# A nanobody against a clostridial XRE-family regulator

A phenylalanine projects from a helix in the middle of this binding site, with acidic residues close by on either side. It belongs to the target, an XRE-family transcriptional regulator from Clostridia, and the binder facing it is a 118-residue nanobody. All structures and binding effects described here come from computation, not measurement.

Target sequence: MKNKLKEIRKSLNMTGVELAKKVGVSHSLIYMIEGGYRNPSMKLAKKIAKTLGKSLDEIFFDDICHETLLKSNETA

Starting nanobody: QVQLQESGGGLVQAGGSLRLSCAASAASIDDYIVGWYRQAPGKERAAAAAAGSGGRTRAADSVKGRFTISRDNAKNTVYLQMNSLKPEDTAVYYCAALEYGRYTWSYWGQGTQVTVSS

Predicted complex (target, then binder):
Amino acid sequence: MKNKLKEIRKSLNMTGVELAKKVGVSHSLIYMIEGGYRNPSMKLAKKIAKTLGKSLDEIFFDDICHETLLKSNETA
Amino acid sequence: QVQLQESGGGLVQAGGSLRLSCAASAASIDDYIVGWYRQAPGKERAAAAAAGSGGRTRAADSVKGRFTISRDNAKNTVYLQMNSLKPEDTAVYYCAALEYGRYTWSYWGQGTQVTVSS
Repeated sequence: MKNKLKEIRKSLNMTGVELAKKVGVSHSLIYMIEGGYRNPSMKLAKKIAKTLGKSLDEIFFDDICHETLLKSNETA
Repeated sequence: QVQLQESGGGLVQAGGSLRLSCAASAASIDDYIVGWYRQAPGKERAAAAAAGSGGRTRAADSVKGRFTISRDNAKNTVYLQMNSLKPEDTAVYYCAALEYGRYTWSYWGQGTQVTVSS
């Protein structure tokens, strides 16, 4: 149920350390985002997507919709 | 902070169609997943459909095939085309926005009433 960041990163033969360096954050933060323990800022999410050559939808949309649309009890 | 305003609600006979609009301001919807929720009388608010900025969409099983969500990023607007309407679709329809990487719908419109008569 996690985002697709790790899968996409690995499919491009990029390590978490390499991604972290390219987007200017710690590799610990990349690990936490991949595991769903931290939410990236919008600015960081865009930079990750651009760095990987992927859309935000490719990385995040399906997981977000699975977690929020199927969980219709979420309050506003 | 994005601001959302719904329009296009009203009274329609069963089998009919309506198109709802969600106009966004104060921020571009490029940065958001935008969705439609609805709340029928006496029921919990439930998801109907969502659209990502890259063209991906999802609809709840209850409206799949009848409702189509679309977005026009140039007009900063999201639409819900509702076809083959049933009395069970009667609800207040809310537009909502969620920042990518988040898992909480943080921005909501005020809602528009849709009433489907039999």

Numbering runs sequentially along each chain and follows no antibody scheme. Residues are the binder's unless marked as the target's. Each mutant is made from, and compared with, the template, meaning the best design so far.

## CDR2 and the target's acidic patch

Ser53 grazes target Asp57, while Arg56 lies against target Asp57, Glu58 and Phe61 and forms a salt bridge with target Asp62. What does S53E+R56G do?

The mutant is predicted to bind more weakly. Gly56 retains only a backbone hydrogen bond to target Asp57. Glu53 reaches target Leu56 but brings its negative charge near that same aspartate. Both the lost arginine and the added acid probably suit this acidic surface poorly.

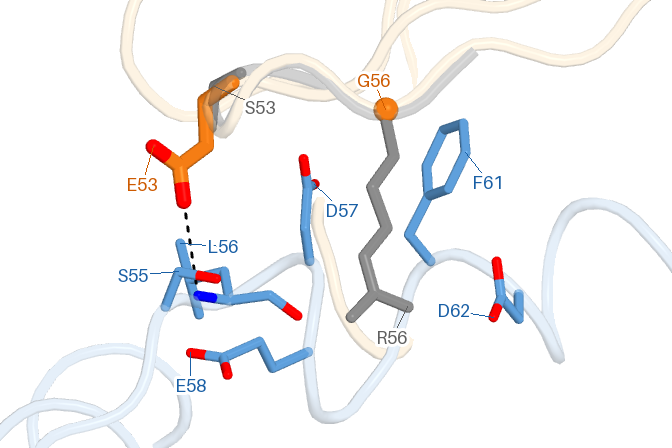
S53E+R56G beside target Leu56, Asp57, Phe61 and Asp62, with old side chains in gray, new ones in orange and target residues in blue. The close-ups each come from a single predicted structure, whose polar contacts are dashed; a bond that most other predictions lack is treated as absent in the text.

## CDR3 and the neighboring loops

Gly52 is just within reach of target Asp57 and Phe61. Tyr100 rests against target Leu56, Asp57 and Phe60, hydrogen bonding to the aspartate. How does G52K+Y100K fare?

Computed binding goes down sharply, and the model finds no reliable arrangement of the complex. Lysine may be too large for position 52, or a poor substitute for a ring among nonpolar neighbors at position 100, or both.

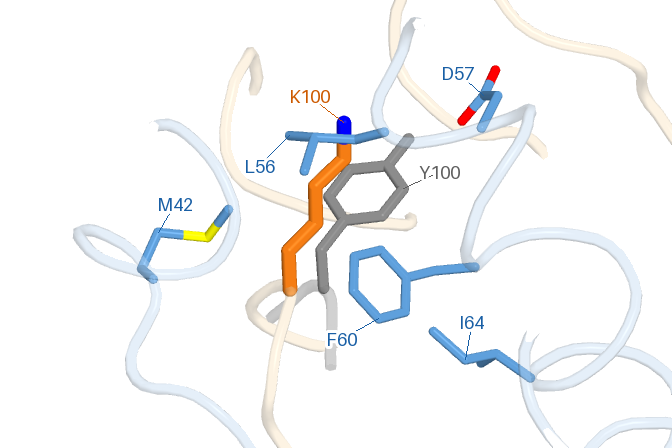
Y100K laid onto the template's pose, near target Met42, Leu56, Asp57 and Phe60.

Arg102 skims target Asn39, Pro40, Ser41 and Ile64. Tyr103 contacts target Asp63, Ile64 and Glu67, with a hydrogen bond to the aspartate. What follows from R102Y+Y103F?

The pair is expected to reduce affinity. Tyr102 remains marginal, and Phe103 trades the tyrosine's contacts for target Met1. The missing hydroxyl may matter, as may the loss of a positive charge.

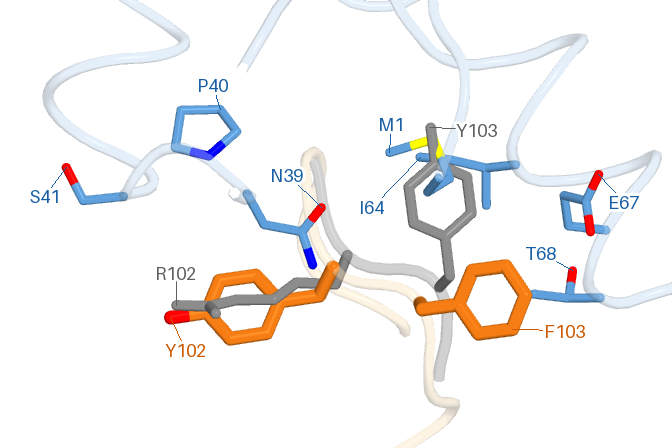
R102Y+Y103F with target Met1, Asn39, Pro40, Ile64 and Glu67.

In CDR1, Asp31 touches target Met42 and pairs with the charge of target Lys46. What happens when it changes along with the peripheral Arg102, in D31E+R102H?

By the model, this mutant is less likely to bind. Glu31 keeps the salt bridge but leaves the methionine, while His102 meets target Asn39 and hydrogen bonds to the backbone of target Pro40. The longer acid may fit less well, though the arginine's removal could also be responsible.

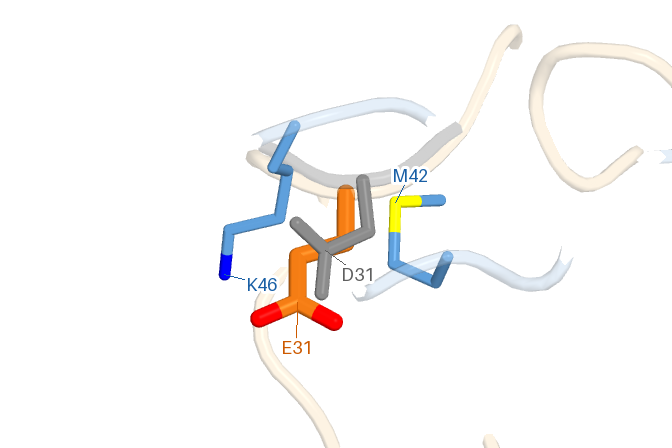
D31E next to target Met42 and Lys46.

Tyr100 covers target Leu56 and Phe60, and Tyr103 hydrogen bonds to target Asp63. What is the effect of Y100G+Y103F?

It is predicted to diminish binding greatly, leaving no dependable pose. Phe103 still allows a defined complex in R102Y+Y103F, so suspicion falls mainly on stripping the ring from position 100.

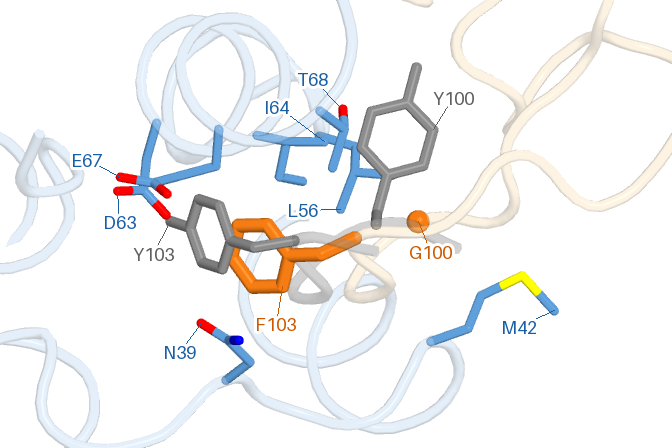
Y100G+Y103F with target Met42, Leu56, Asp63, Ile64 and Glu67.

Ile33 sits against target Phe61 and Ile64, and Tyr100 has its hydrogen bond to target Asp57. Which way does I33W+Y100F move binding?

Computed binding goes down. Trp33 adds target Phe60 to its neighbors, and Phe100 settles among target Met42, Ala45, Phe60 and Ile64 without the hydrogen bond. Tyr103 moves from target Asp63 and Glu67 toward target Asn39. The bulky tryptophan may disturb the fit, but its effect cannot be separated from that of the lost hydroxyl.

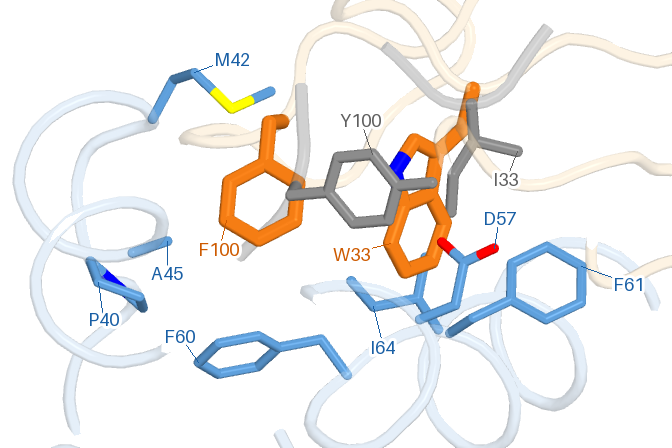
I33W+Y100F among target Met42, Ala45, Phe60, Phe61 and Ile64.

The backbone of Gly55 hydrogen bonds to target Asp57, and Leu98 leans on target Ile64. What comes of G55T+L98Y?

This mutant is predicted to bind more tightly and becomes the template. Both positions keep their partners, but the nanobody shifts. Tyr37 hydrogen bonds to the backbone of target Leu69, Ala47 moves to target Leu70, and Ala50 meets target Phe61, while Tyr100 gives up its bond to target Asp57. The larger ring at 98 may help reseat the binder, although Thr55 could contribute by stiffening CDR2.

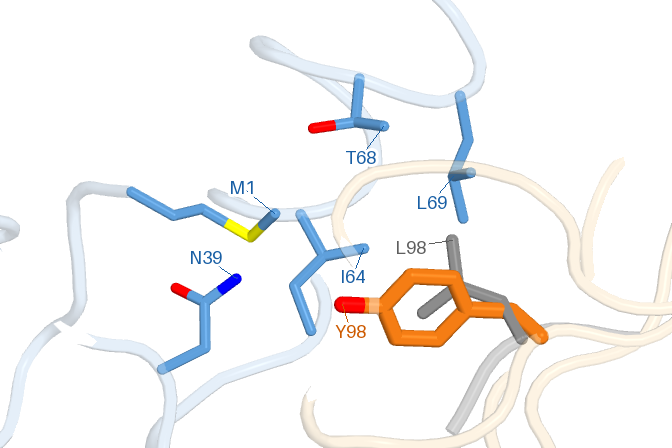
L98Y with target Ile64, Thr68 and Leu69.

Tyr100 now nestles among target Met42, Ala45, Leu56, Phe60 and Ile64, and Gly101 shares a backbone-to-backbone hydrogen bond with target Pro40. How does Y100L+G101N compare?

It is expected to reduce affinity substantially. Leu100 touches target Pro40, Met42 and Phe61, abandoning most of the pocket, and Asn101 loses the backbone bond. Leucine may be unable to fill the space as a ring does, and asparagine may restrict a loop shape that glycine permits.

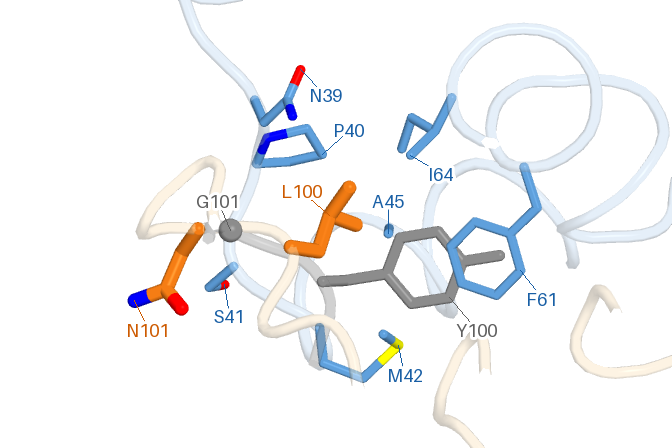
Y100L+G101N near target Asn39, Pro40, Met42 and Phe61.

With Tyr98 against target Ile64 and Tyr100 in the adjacent nonpolar pocket, what does Y98L+Y100N do?

The model makes this mutant far less likely to bind and cannot place it with any certainty. Leu98 is compatible with the starting complex, so the small, polar Asn100 is the likelier main cause.

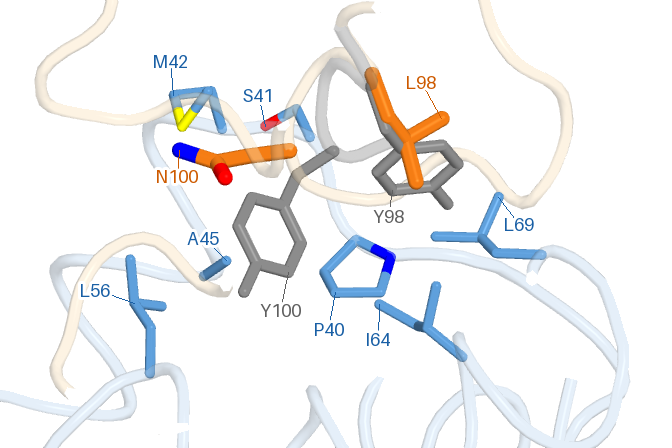
Y98L+Y100N superimposed on the template's pose, with target Met42, Ala45, Leu56 and Ile64.

Gly101 bonds to the backbone of target Pro40, whereas Thr104 has no lasting contact with the target. What is the result of G101N+T104V?

Much weaker binding is predicted. Asn101 keeps the backbone bond and adds another to target Asn39, Val104 stays off the interface, and Tyr100 loses touch with target Ala45. These contacts hardly explain so large a drop, which might instead reflect strain in CDR3.

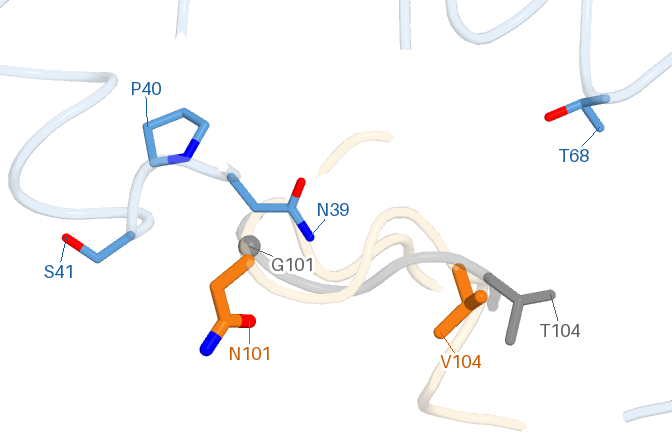
G101N+T104V with target Asn39, Pro40, Ser41 and Thr68.

Arg56 spans target Asp57, Glu58 and Phe61 and pairs with target Asp62, while Gly101 holds target Pro40. Where does R56S+G101N lead?

Computed binding falls steeply. In a shifted pose, Ser56 hydrogen bonds to target Asp57 but cannot replace the salt bridge, and Asn101 bonds to target Asn39 in place of the proline. G101N accompanies a large loss with three different partner mutations, which suggests that the glycine matters.

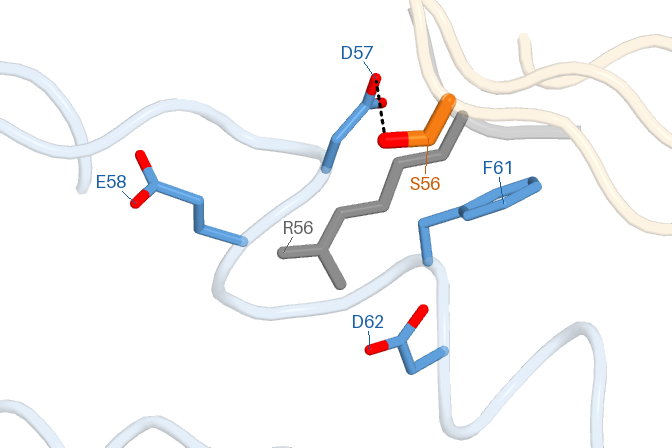
R56S facing target Asp57, Glu58, Phe61 and Asp62.

## CDR2 around target Asp57 and Phe61

Ala50 touches target Phe61, and the backbone of Gly54 hydrogen bonds to target Asp57. What does A50G+G54L bring?

The pair is predicted to diminish binding severely, and no trustworthy complex emerges. Leucine may distort or crowd the turn that holds the aspartate, while glycine at 50 removes a small nonpolar contact and may loosen its strand.

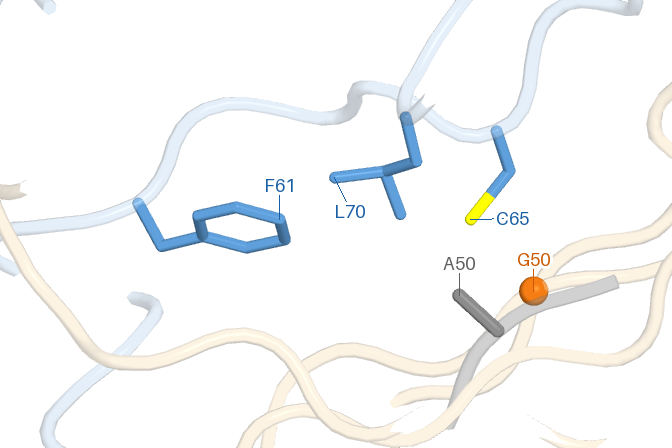
A50G with target Phe61, Cys65 and Leu70.

Arg56 carries the salt bridge to target Asp62, and Thr57 only brushes target Phe61. How does R56K+T57W turn out?

Predicted binding is about the same, so the template stays. Lys56 preserves the salt bridge and still lies along target Asp57 and Phe61, while Trp57 remains at the margin. Set beside the glycine and serine mutants, this suggests that position 56 needs a long, positive side chain more than arginine specifically.

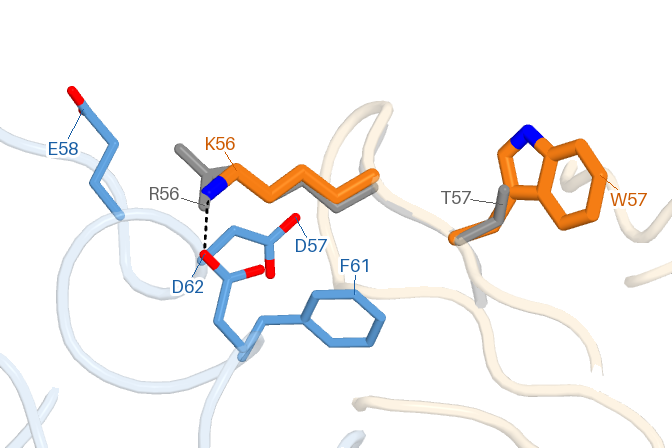
R56K+T57W beside target Asp57, Glu58, Phe61 and Asp62.

Ser53 offers a backbone hydrogen bond to target Asp57, and Glu99 lightly touches target Met42. What about S53H+E99Y?

A large reduction in affinity is expected, and the pose becomes uncertain. Histidine may crowd the CDR2 turn, or tyrosine may reshape CDR3, but there are no reliable contacts to decide between them.

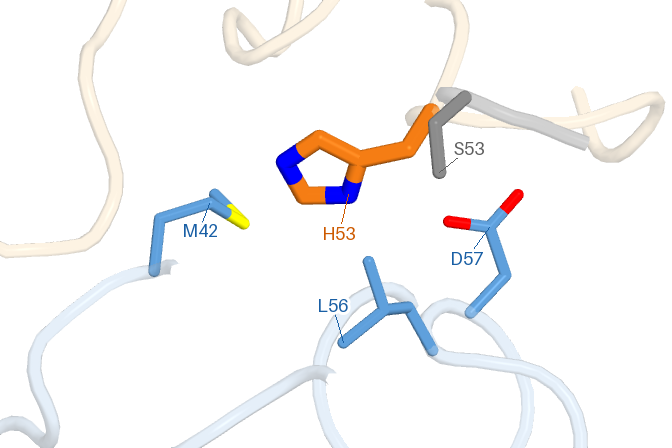
S53H near target Met42, Leu56 and Asp57.

## Target Met42 and its surroundings

Asp31 lies against target Met42 and Lys46, forming a salt bridge with the lysine, and Gly52 sits at the edge of target Asp57 and Phe61. What does D31N+G52S change?

Computed binding drops a long way, with no settled placement for the nanobody. Asparagine cannot form the salt bridge, and even serine may be too much side chain for position 52.

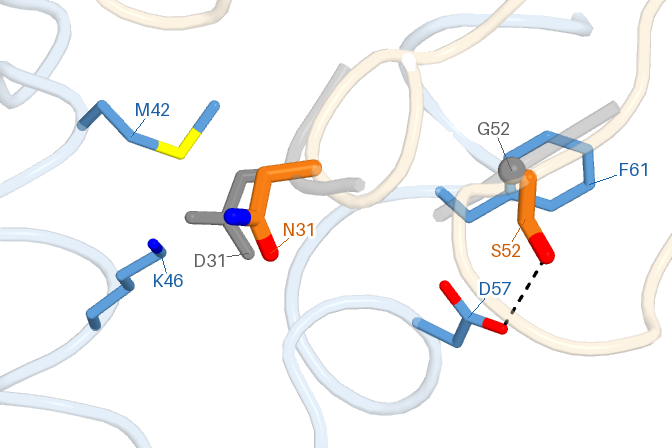
D31N+G52S with target Met42, Lys46, Asp57 and Phe61.

Gly52 borders target Asp57, and Tyr100 occupies the pocket lined by target Met42 and Phe60. How does G52E+Y100F do?

It is far less likely to bind, by the model, which yields no convincing pose. Phe100 gives a defined complex in I33W+Y100F, albeit on the earlier template, so Glu52 is the stronger suspect. Positive, neutral and negative replacements at 52 all accompany a lost pose, pointing to size or backbone shape more than charge.

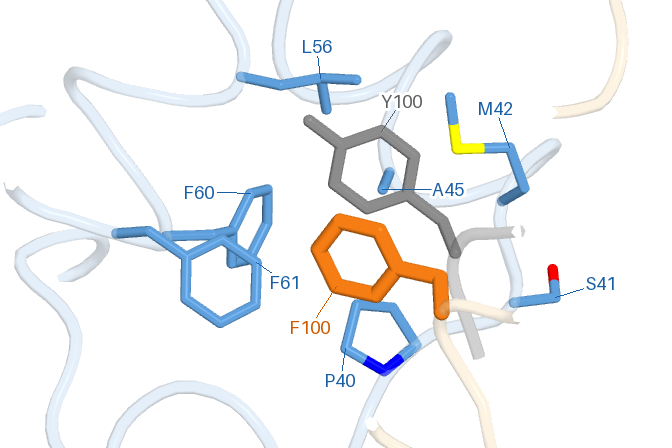
Y100F among target Met42, Ala45, Leu56 and Phe60.

Ala50 meets target Phe61, while Tyr100 contacts target Met42, Leu56 and their nonpolar neighbors. What is predicted for A50W+Y100K?

The mutant is predicted to bind much more weakly, and its position on the target is unresolved. Burying a lysine charge in the pocket is probably costly, and tryptophan may also overfill position 50.

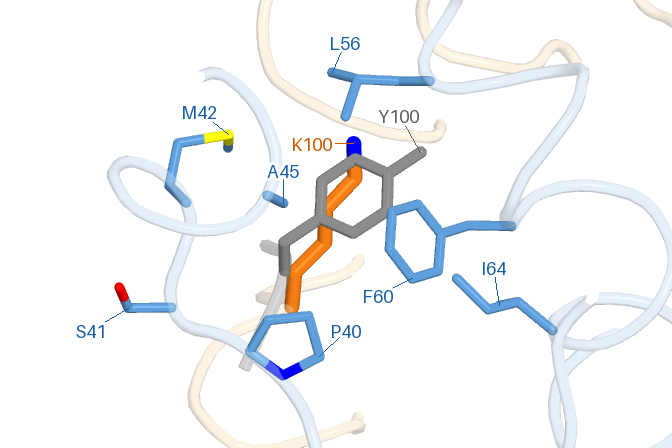
Y100K overlaid on the template's pose, with target Met42, Ala45, Leu56, Phe60 and Ile64.

Asp31 pairs with target Lys46, and Tyr103 in this template rests on target Asn39. What happens with D31N+Y103F?

These mutations are expected to reduce affinity. The pose shifts, and Phe103 spreads over target Met1, Asn39, Pro40 and Phe60, but Asn31 loses the salt bridge and only grazes target Met42 and Lys46. The lost charge pair may outweigh the added contacts. Because a defined complex survives here, Ser52 probably contributes to the larger loss in D31N+G52S.

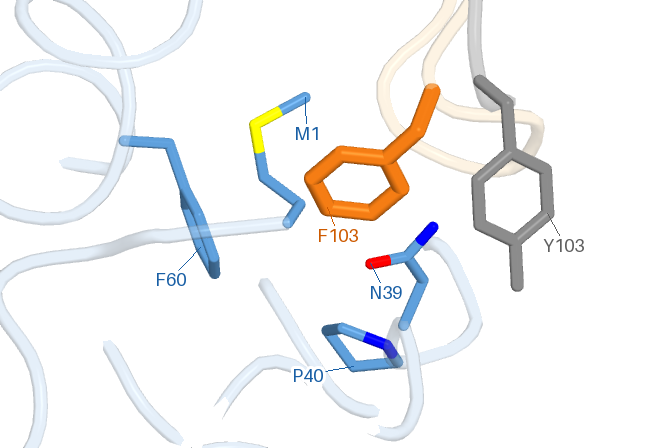
Y103F with target Met1, Asn39, Pro40 and Phe60, the old binder laid onto the new pose.

## The flanks of CDR2 and the target's C-terminal helix

Ala50 contacts target Phe61, and Ala59 just reaches target Leu70. What does A50L+A59I do?

The pair is predicted to boost binding and is carried forward. Leu50 lies against target Cys65 and Thr68, whereas Ile59 makes no persistent contact. New hydrogen bonds link Ala47 to target Ser72 and Ser53 to target Asp57, while those from Tyr37 and Thr55 disappear. Leucine plausibly fills space along the helix better than alanine, though an indirect effect of Ile59 remains possible.

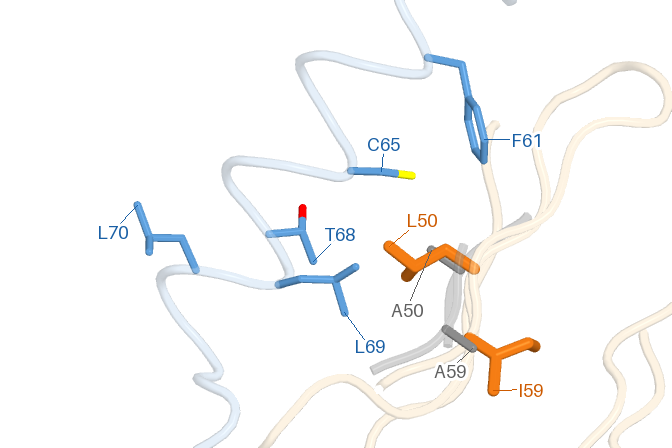
A50L+A59I with target Phe61, Cys65, Thr68, Leu69 and Leu70.

## The whole interface

The best design overall carries A50L+G55T+A59I+L98Y. It is predicted to bind far more tightly than the starting nanobody, and its interface is modelled with confidence.

Final sequence: QVQLQESGGGLVQAGGSLRLSCAASAASIDDYIVGWYRQAPGKERAAAALAGSGTRTRIADSVKGRFTISRDNAKNTVYLQMNSLKPEDTAVYYCAAYEYGRYTWSYWGQGTQVTVSS

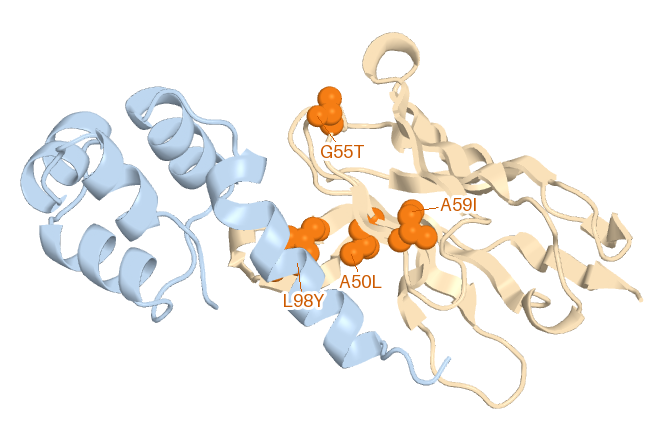
The whole final complex, with the target in pale blue, the binder in pale orange and side chains that differ from the start as orange spheres.

Because the mutations come in pairs, preferences at single positions are inferences. In CDR3, the predictions favor Tyr100 in the nonpolar pocket of target Met42, Leu56, Phe60 and Ile64, followed by Gly101, whose backbone bonds to target Pro40. Tyrosine is also favored over phenylalanine at 103. Along the target helix from Phe61 to Leu69, the preferred surface is largely nonpolar or aromatic, supplied by Ile33, Leu50, Tyr98 and Trp105, with Arg58 lying alongside.

Around this core, the predictions favor complementary charges: aspartate at 31 for target Lys46, and arginine or lysine at 56 for target Asp62. They also favor a compact Gly52, Ser53 and Gly54 turn that presents hydrogen bonds to target Asp57. The changes to avoid are added bulk or negative charge in that turn, loss of either salt bridge, asparagine at 101, and a small, charged or other nonaromatic side chain at 100.